# Mutations at the interface between a minibinder and a metallopeptidase

The target is a metallopeptidase family protein from Planctomycetota, and the sequence used may be a single domain of it. Its binding site combines an exposed strand edge, the loops around it and a largely hydrophobic helical surface.

Target sequence: MTLDETQRTHFDALVEQQVATLPYTIQLLLQETPLLVEDRPSPELLDQLGLKAAESSELCGVFSGIGLTERSVEDSMVEPQTITIFREGLCALVDSRSDSKQSRDEQLAQEIRITILHEVGHHFGLDEDDLEALGFG

Starting binder, 69 residues: SIPNQGFIRGNRTAEEIFLAAVPAMKKKIPVLEEEAKSGSEESIRRLELGRDFLKALQEDAEFYRKMNQ

Co-folded model of the target and the binder:
């Protein structure tokens, strides 16, 4: 499901719109933990997550690095924290739906927001089990 | 280094997600408040962020509830 430049620009505008509606403290957090947008996960990332190539489009986002509760001043060599959102995964999710009263853009904005908030949850020290208990699973 | 954490979307609707997330995050707030009693700048910042996160969840839950009436 490859996107062209017009589709990427449109997707990225929706991401910017969603970020702009978040509380200011969360917007500041996303400046410190850069929010990246990529078409698809690398094969290396899929391998790290234990996912097969066929599962690439199932991945909506990834959190990399140490959350706020685990950050230490003494960890001067720690990897930068990032949140990455995957265009192909979110588009595939939305396009797989055959019976929605929302427009495609409304569905995409909704899923972008869910993905961002899921990843923000990691800053509270929430692991995937915690986030599933919060309903994001 | 901490391993990467990937998000695969489940089957819940957006309404279901946010309605479940609000009470779950409300339970986290007292934990953050207790941590903030240490007075450390980081724990106070985490509490402020957690409160704003809960507010965002509440606004989203109300938005989707009204949309699906």
């Amino acid at each position: 499901m490859t996107l062209d430049e017009t589709q990427r620009t449109h997707f990225d505008a929706l991401v910017e719109q969603q970020v702009a509606t978040l509380p200011y403290t969360i917007q500041l957090l996303l400046q410190e933990t850069p929010l990246l947008v990529e078409d698809r996960p690398s094969p290396e990332l899929l391998d790290q997550l234990g996912l097969k190539a066929a599962e690439s489009s199932e991945l909506c986002g990834v959190f990399s690095g140490i959350g706020l509760t685990e950050r230490s001043v003494e960890d001067s060599m720690v990897e930068p924290q990032t949140i990455t959102i995957f265009r192909e995964g979110l588009c595939a999710l939305v396009d797989s739906r055959s019976d929605s009263k929302q427009s495609r853009d409304e569905q995409l904005a909704q899923e972008i927001r869910i993905t961002i908030l899921h990843e923000v949850g990691h800053h509270f020290g929430l692991d995937e089990d915690d986030l599933e208990a919060l309903g994001f699973g | 280094s901490i391993p990467n954490q990937g998000f695969i979307r489940g089957n819940r609707t957006a309404e279901e997600i946010f309605l479940a997330a609000v009470p779950a995050m409300k339970k986290k707030i007292p934990v953050l408040e207790e941590e903030a009693k240490s007075g450390s700048e980081e724990s106070i910042r985490r509490l402020e962020l957690g409160r704003d996160f809960l507010k965002a969840l509440q606004e989203d839950a109300e938005f989707y509830r009204k949309m699906n009436q």

All structures and effects on binding described here are predicted by computation, and none has been measured.

Initially, a short binder strand pairs with the backbone of target Cys60, Gly61 and Phe63, while two binder helices cover the surface around target Ile114, Leu117 and Phe124. Each variant is made from the best design so far, called the template, and compared with it. Mutations always refer to the binder.

## The strand, its flanking loops and the first helix

N4K is predicted to stabilize the complex. In the binder strand, Asn4 hydrogen-bonds to target Gln48 and Ser64. Lysine keeps the Ser64 bond and lies along target Leu45 and Gln48, while binder Pro3 gains a backbone hydrogen bond with target Gly65. The longer side chain may seat the strand so that its pairing extends. Lys4 enters the template.

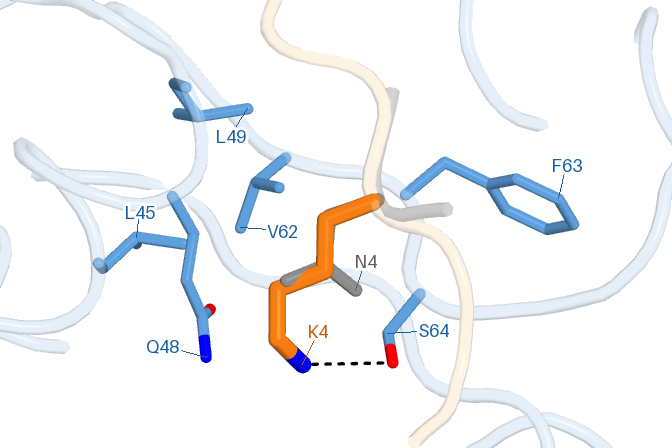
N4K, with the old side chain in gray, the new one in orange and target residues, including Leu45, Gln48 and Ser64, in blue. In every panel, a dashed line is a polar contact in that particular model; the discussion ignores those that don't recur across predictions.

G10N leaves predicted affinity about the same. Asparagine brings the loop after the binder strand against the target's terminal Gly137, which glycine only grazes. So peripheral a contact probably adds little, and the mutation is not kept.

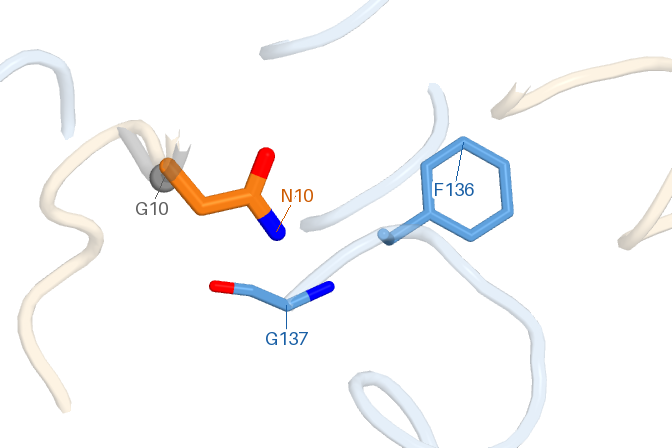
G10N beside target Phe136 and Gly137.

L32F is expected to enhance affinity. Leu32, in the binder's first helix, hardly reaches target Phe124, whereas phenylalanine meets both that ring and target Thr69. Binder Arg46 also gains a hydrogen bond to the backbone of target Leu68. The larger aromatic side chain plausibly fills space that leucine leaves open, and it is carried forward.

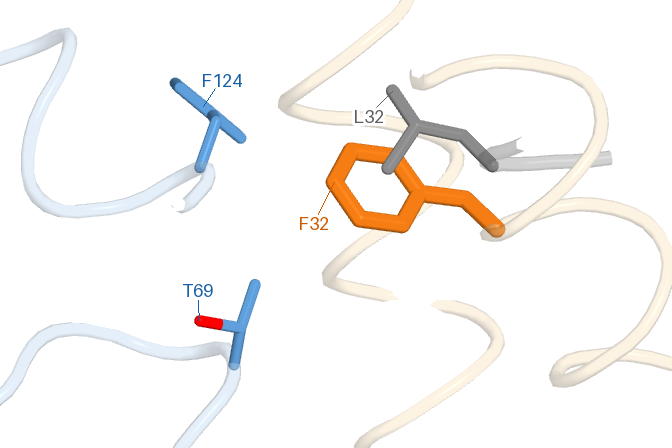
L32F with target Thr69 and Phe124.

P3A is predicted to destabilize the complex. Alanine, just ahead of the binder strand, preserves the backbone bond with target Gly65 but loses proline's contact with target Ile66. The ring may supply both nonpolar surface and useful rigidity, and Pro3 stays.

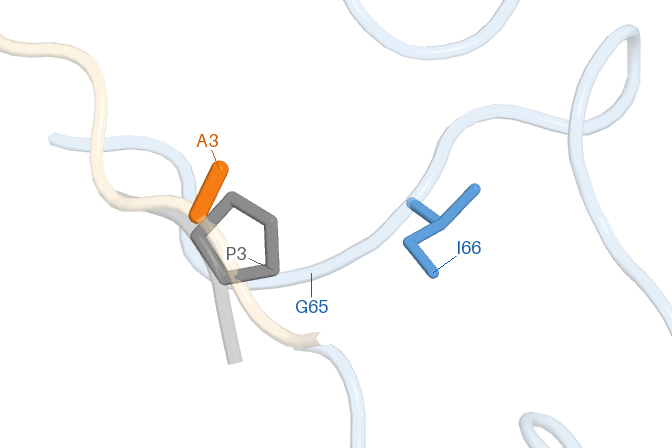
P3A next to target Gly65 and Ile66.

## Strand position 4 and the helix faces

With K4N+A56V, no clear change in affinity is expected. Asn4 hydrogen-bonds to target Gln48 in place of Ser64, and binder Ile2 loses contacts. In the second helix, valine retains alanine's contact with target Pro23 and also reaches Leu117. A loss and a gain may cancel, and the template is unchanged.

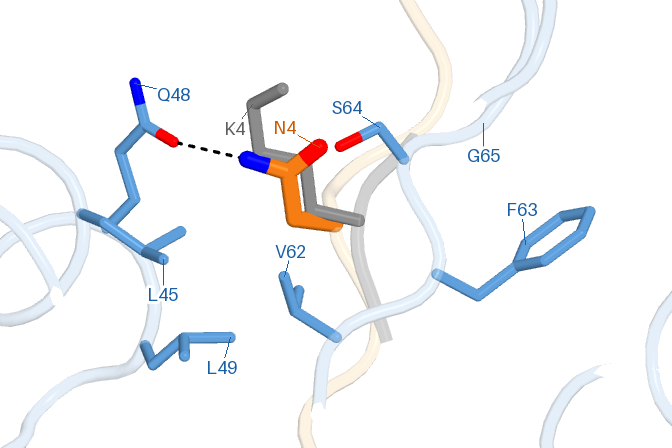
K4N in the K4N+A56V variant, near target Leu45, Gln48, Val62 and Ser64.

K4N+A21Q has little effect on the predicted stability of the complex. Asn4 bonds to target Gln48 and Ser64, but the backbone link from binder Pro3 to target Gly65 disappears. In the first helix, Gln21 trades alanine's contact with target Phe136 for Leu126 and Leu131. The pair is not adopted.

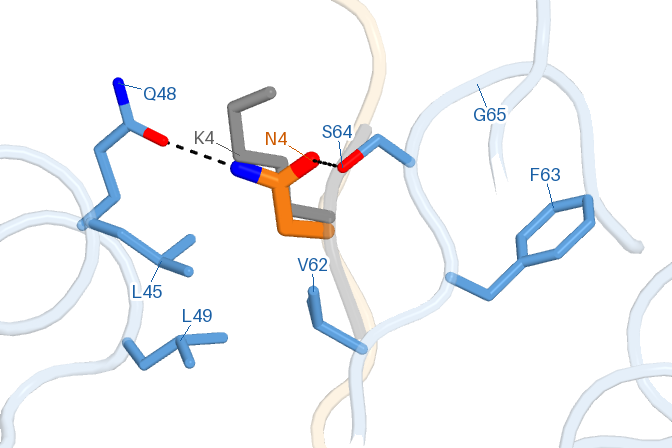
K4N in the K4N+A21Q variant, near target Gln48, Ser64 and Gly65.

K4N alone is expected to reduce affinity. Here asparagine gives up lysine's contacts with target Leu45, Gln48 and Ser64 and merely brushes Phe63, while binder Pro3 again loses its backbone bond. This suggests that A56V and A21Q each offset a cost of the reversion in the paired variants. Lys4 remains.

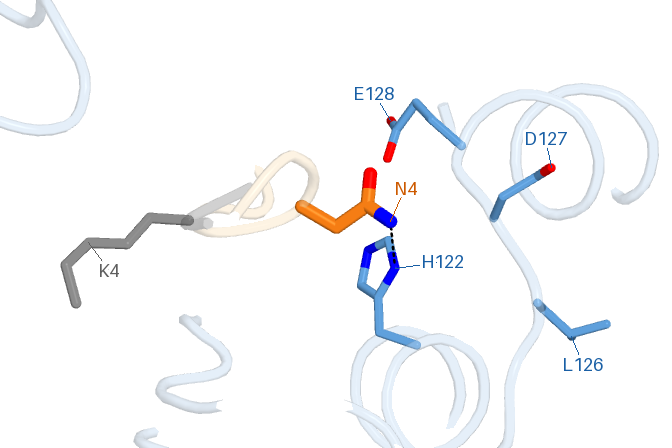
K4N, with the old binder superimposed on the new pose, and target His122, Leu126, Asp127 and Glu128.

A21Q+L49A is predicted to stabilize the complex. Position 21 again moves from target Phe136 to Leu126. In the second helix, Ala49 still touches target Thr25 and Phe124 but gives up leucine's contacts with Ile26 and Leu29. Elsewhere, binder Ala14 comes against target Ile114. A longer side chain on one helix and a shorter one on the other may let the binder settle differently, although neither mutation is tested alone. Both enter the template.

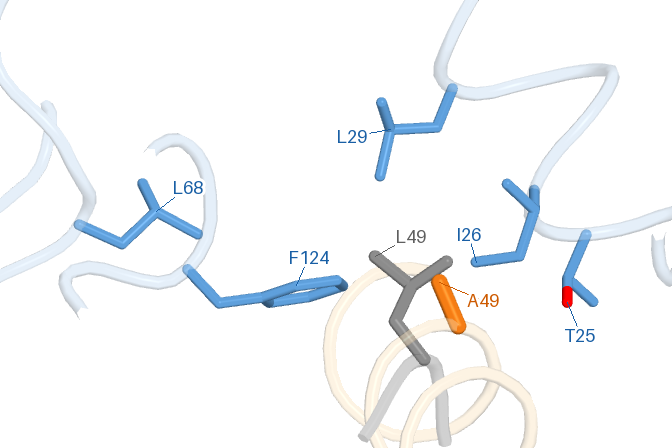
L49A in the A21Q+L49A variant, with target Thr25, Ile26, Leu29 and Phe124.

## The amino-terminal loop and the helices

I2N is expected to leave affinity essentially unchanged. Ile2, in the binder's opening loop, makes a backbone hydrogen bond to target Gln48. Asparagine instead bonds to target Glu79 and the Pro80 backbone and touches Ser64 and Gly65. These probably exposed bonds may do little more than replace bonds to water, and Ile2 is retained.

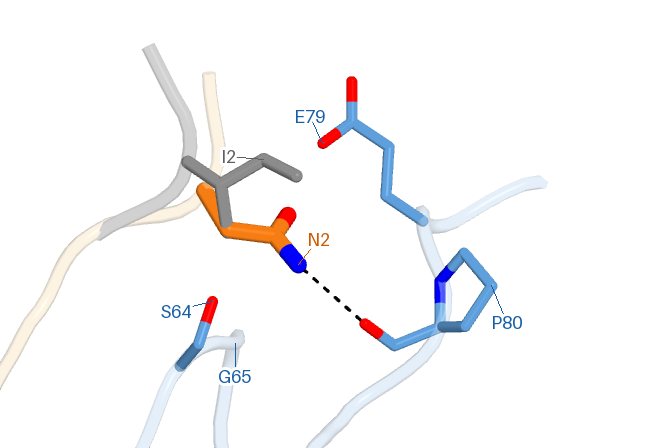
I2N among target Ser64, Gly65, Glu79 and Pro80.

D52N+Y64H, both in the second helix, is predicted to destabilize the complex. Asp52 rests against target Pro23 and hydrogen-bonds to Thr25, and asparagine does neither. His64 loses tyrosine's contact with target Gln110, and the whole binder shifts. Losing the carboxylate as a hydrogen-bond acceptor is a plausible cause, but this variant cannot separate the mutations. Neither is kept.

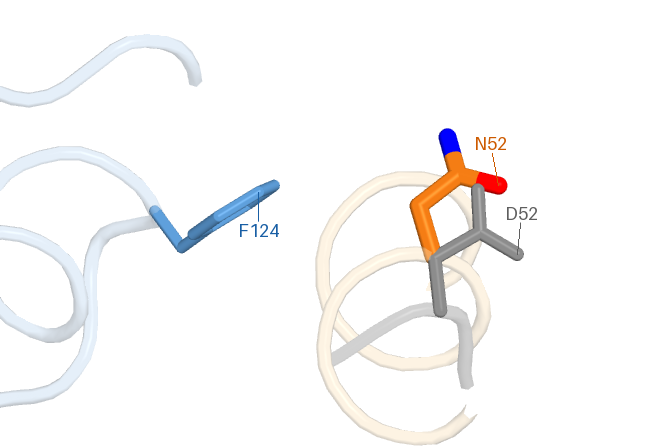
D52N and target Phe124, with the old binder overlaid on the new pose.

Q21F is expected to reduce affinity. The ring contacts target His118 and Leu131 in place of glutamine's partner, Leu126. A rigid aromatic group may fit this part of the first helix less well than a slender, flexible amide. The template keeps Gln21.

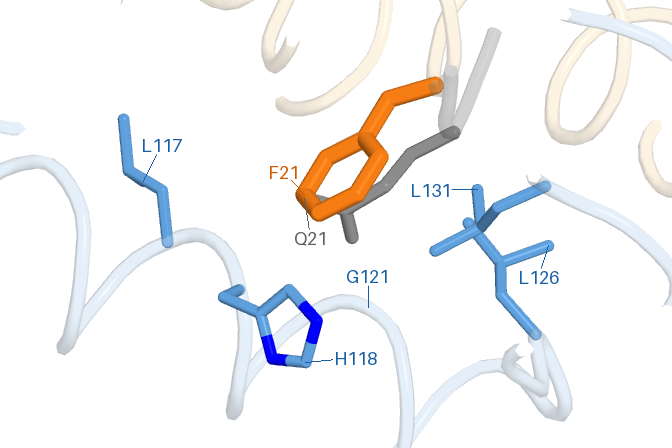
Q21F with target His118, Leu126 and Leu131.

## Side chains along the strand

K4H is predicted neither to stabilize nor to destabilize the complex. Like lysine, histidine lies against target Leu45, Gln48 and Val62 and bonds to Ser64. It adds a hydrogen bond to Gln48 as binder Ile2 loses its own. Since histidine is usually neutral, the advantage of lysine over asparagine may owe more to size than to charge. Lys4 stays.

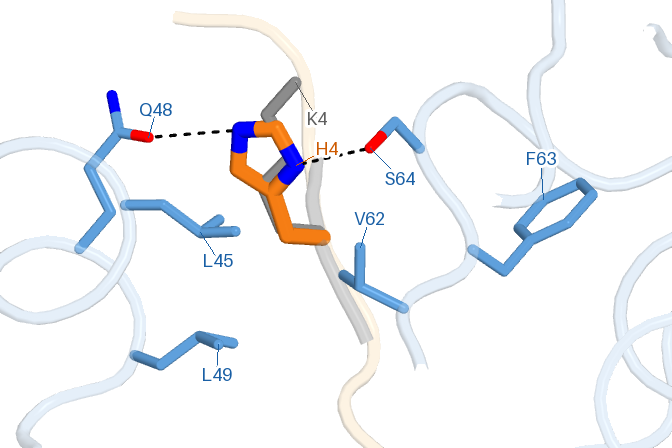
K4H against target Leu45, Gln48, Val62 and Ser64.

For Q5M, expected affinity is similar to the template's. Methionine gives up the hydrogen bond to target His122 but still touches that residue, keeps the backbone pairing with target Phe63 and now leans on it too. Nonpolar contact apparently makes up for the lost bond. Gln5 is retained.

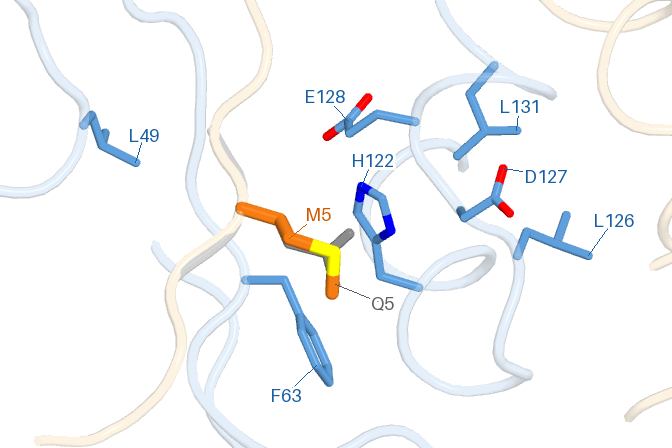
Q5M near target Phe63 and His122.

## The helical core and its rim

F18Y+F53Y makes no appreciable difference to predicted stability. Position 18, in the first helix, still covers target Ile114 and Leu117. In the second, Tyr53 keeps phenylalanine's contacts and adds hydrogen bonds to the backbone of target Leu117 and Gly121. The cost of burying hydroxyl groups, or contacts lost at binder Ala14, Ala49 and Met67, may offset these bonds. Both phenylalanines remain.

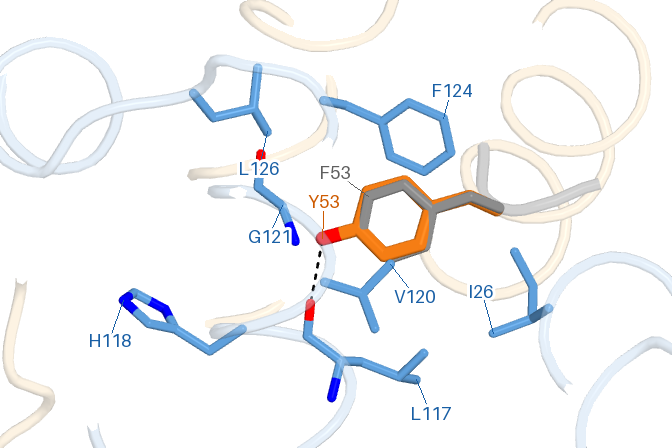
F53Y in the F18Y+F53Y variant, with target Leu117, Val120, Gly121 and Phe124.

Y64T is not expected to alter affinity much. Threonine, late in the second helix, scarcely reaches tyrosine's partner, target Gln110. That contact seems dispensable, which points tentatively to D52N as the costly half of D52N+Y64H. Tyr64 stays.

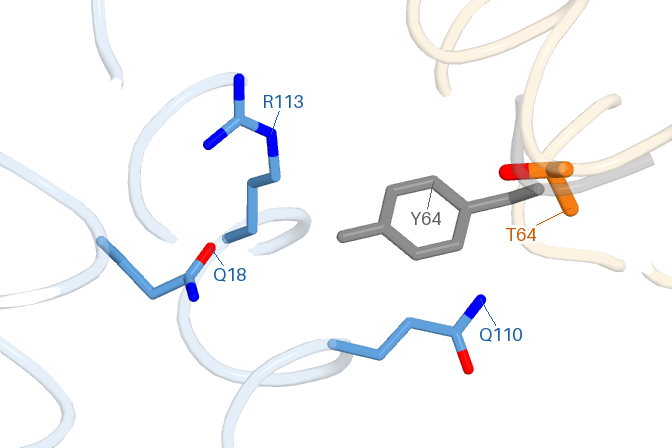
Y64T with target Gln18, Gln110 and Arg113.

After E48M, the complex is predicted to be about as stable as before. Methionine extends from the second helix onto target Thr25, which glutamate only skims. This edge contact probably buries too little surface to matter, and the mutation is dropped.

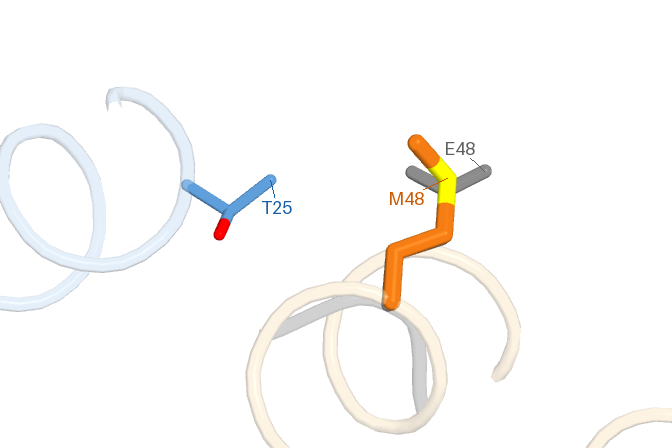
E48M beside target Thr25.

F18R is expected neither to enhance nor to reduce affinity. Arginine maintains the contacts with target Ile114 and Leu117, presumably through its aliphatic stem, and hydrogen-bonds to the backbone of target Arg113 and Ile114. The cost of partly burying a charge may balance those bonds. Phe18 is retained.

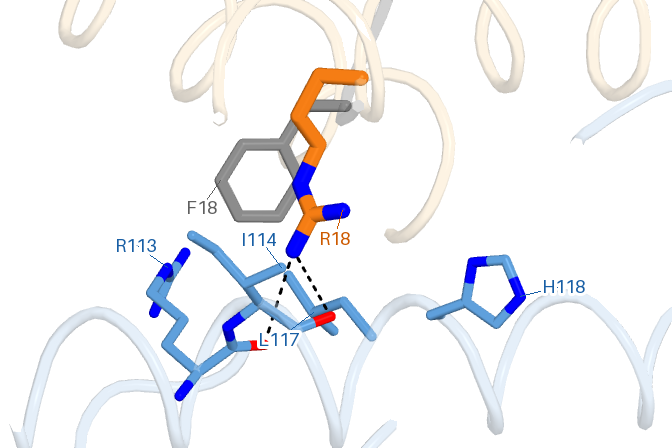
F18R with target Arg113, Ile114, Leu117 and His118.

N68R leaves predicted affinity where it is. Neither side chain, next to the binder's carboxyl terminus, makes lasting contact with the target, which likely explains the result. The template is unchanged.

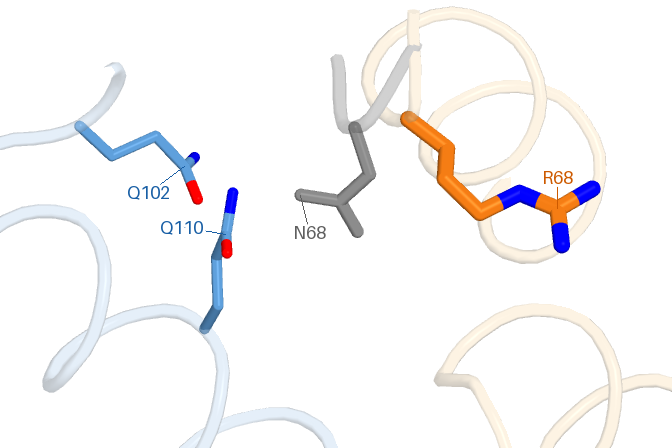
N68R, shown with target Gln102 and Gln110.

## The interface as a whole

The best design overall carries N4K+A21Q+L32F+L49A. It is predicted to form a far more stable complex than the starting binder, and its interface is modelled with confidence.

Final binder: SIPKQGFIRGNRTAEEIFLAQVPAMKKKIPVFEEEAKSGSEESIRRLEAGRDFLKALQEDAEFYRKMNQ

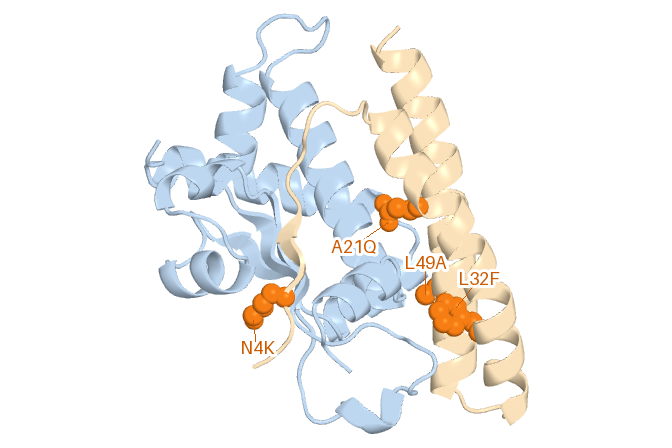
The final complex, with the target in pale blue, the binder in pale orange and side chains that differ from the start as orange spheres.

Along the target's strand edge, the predictions favor backbone pairing through binder Pro3, Gln5 and Phe7, with Phe7 also reaching target Ile114 and His118. Proline is preferred at position 3. Position 4 suits lysine or histidine, polar residues large enough to lie along target Gln48 while bonding to Ser64, and position 5 accepts glutamine or methionine.

On the helical surface, they favor surrounding target Phe124 with phenylalanine at binder position 32 and phenylalanine or tyrosine at 53. A flexible Gln21 against target Leu126 does well in combination with a small Ala49. Binder position 18 can cover target Ile114 and Leu117 with a ring or a long aliphatic stem, and Asp52 appears worth keeping opposite target Thr25. Salt bridges from binder Arg9 to target Glu111 and binder Asp60 to target Arg113 are present but untested.

The predictions disfavor alanine at binder position 3, asparagine at 4, phenylalanine at 21 and the D52N+Y64H pair. They show little benefit from extra peripheral contacts at positions 2, 10 and 48.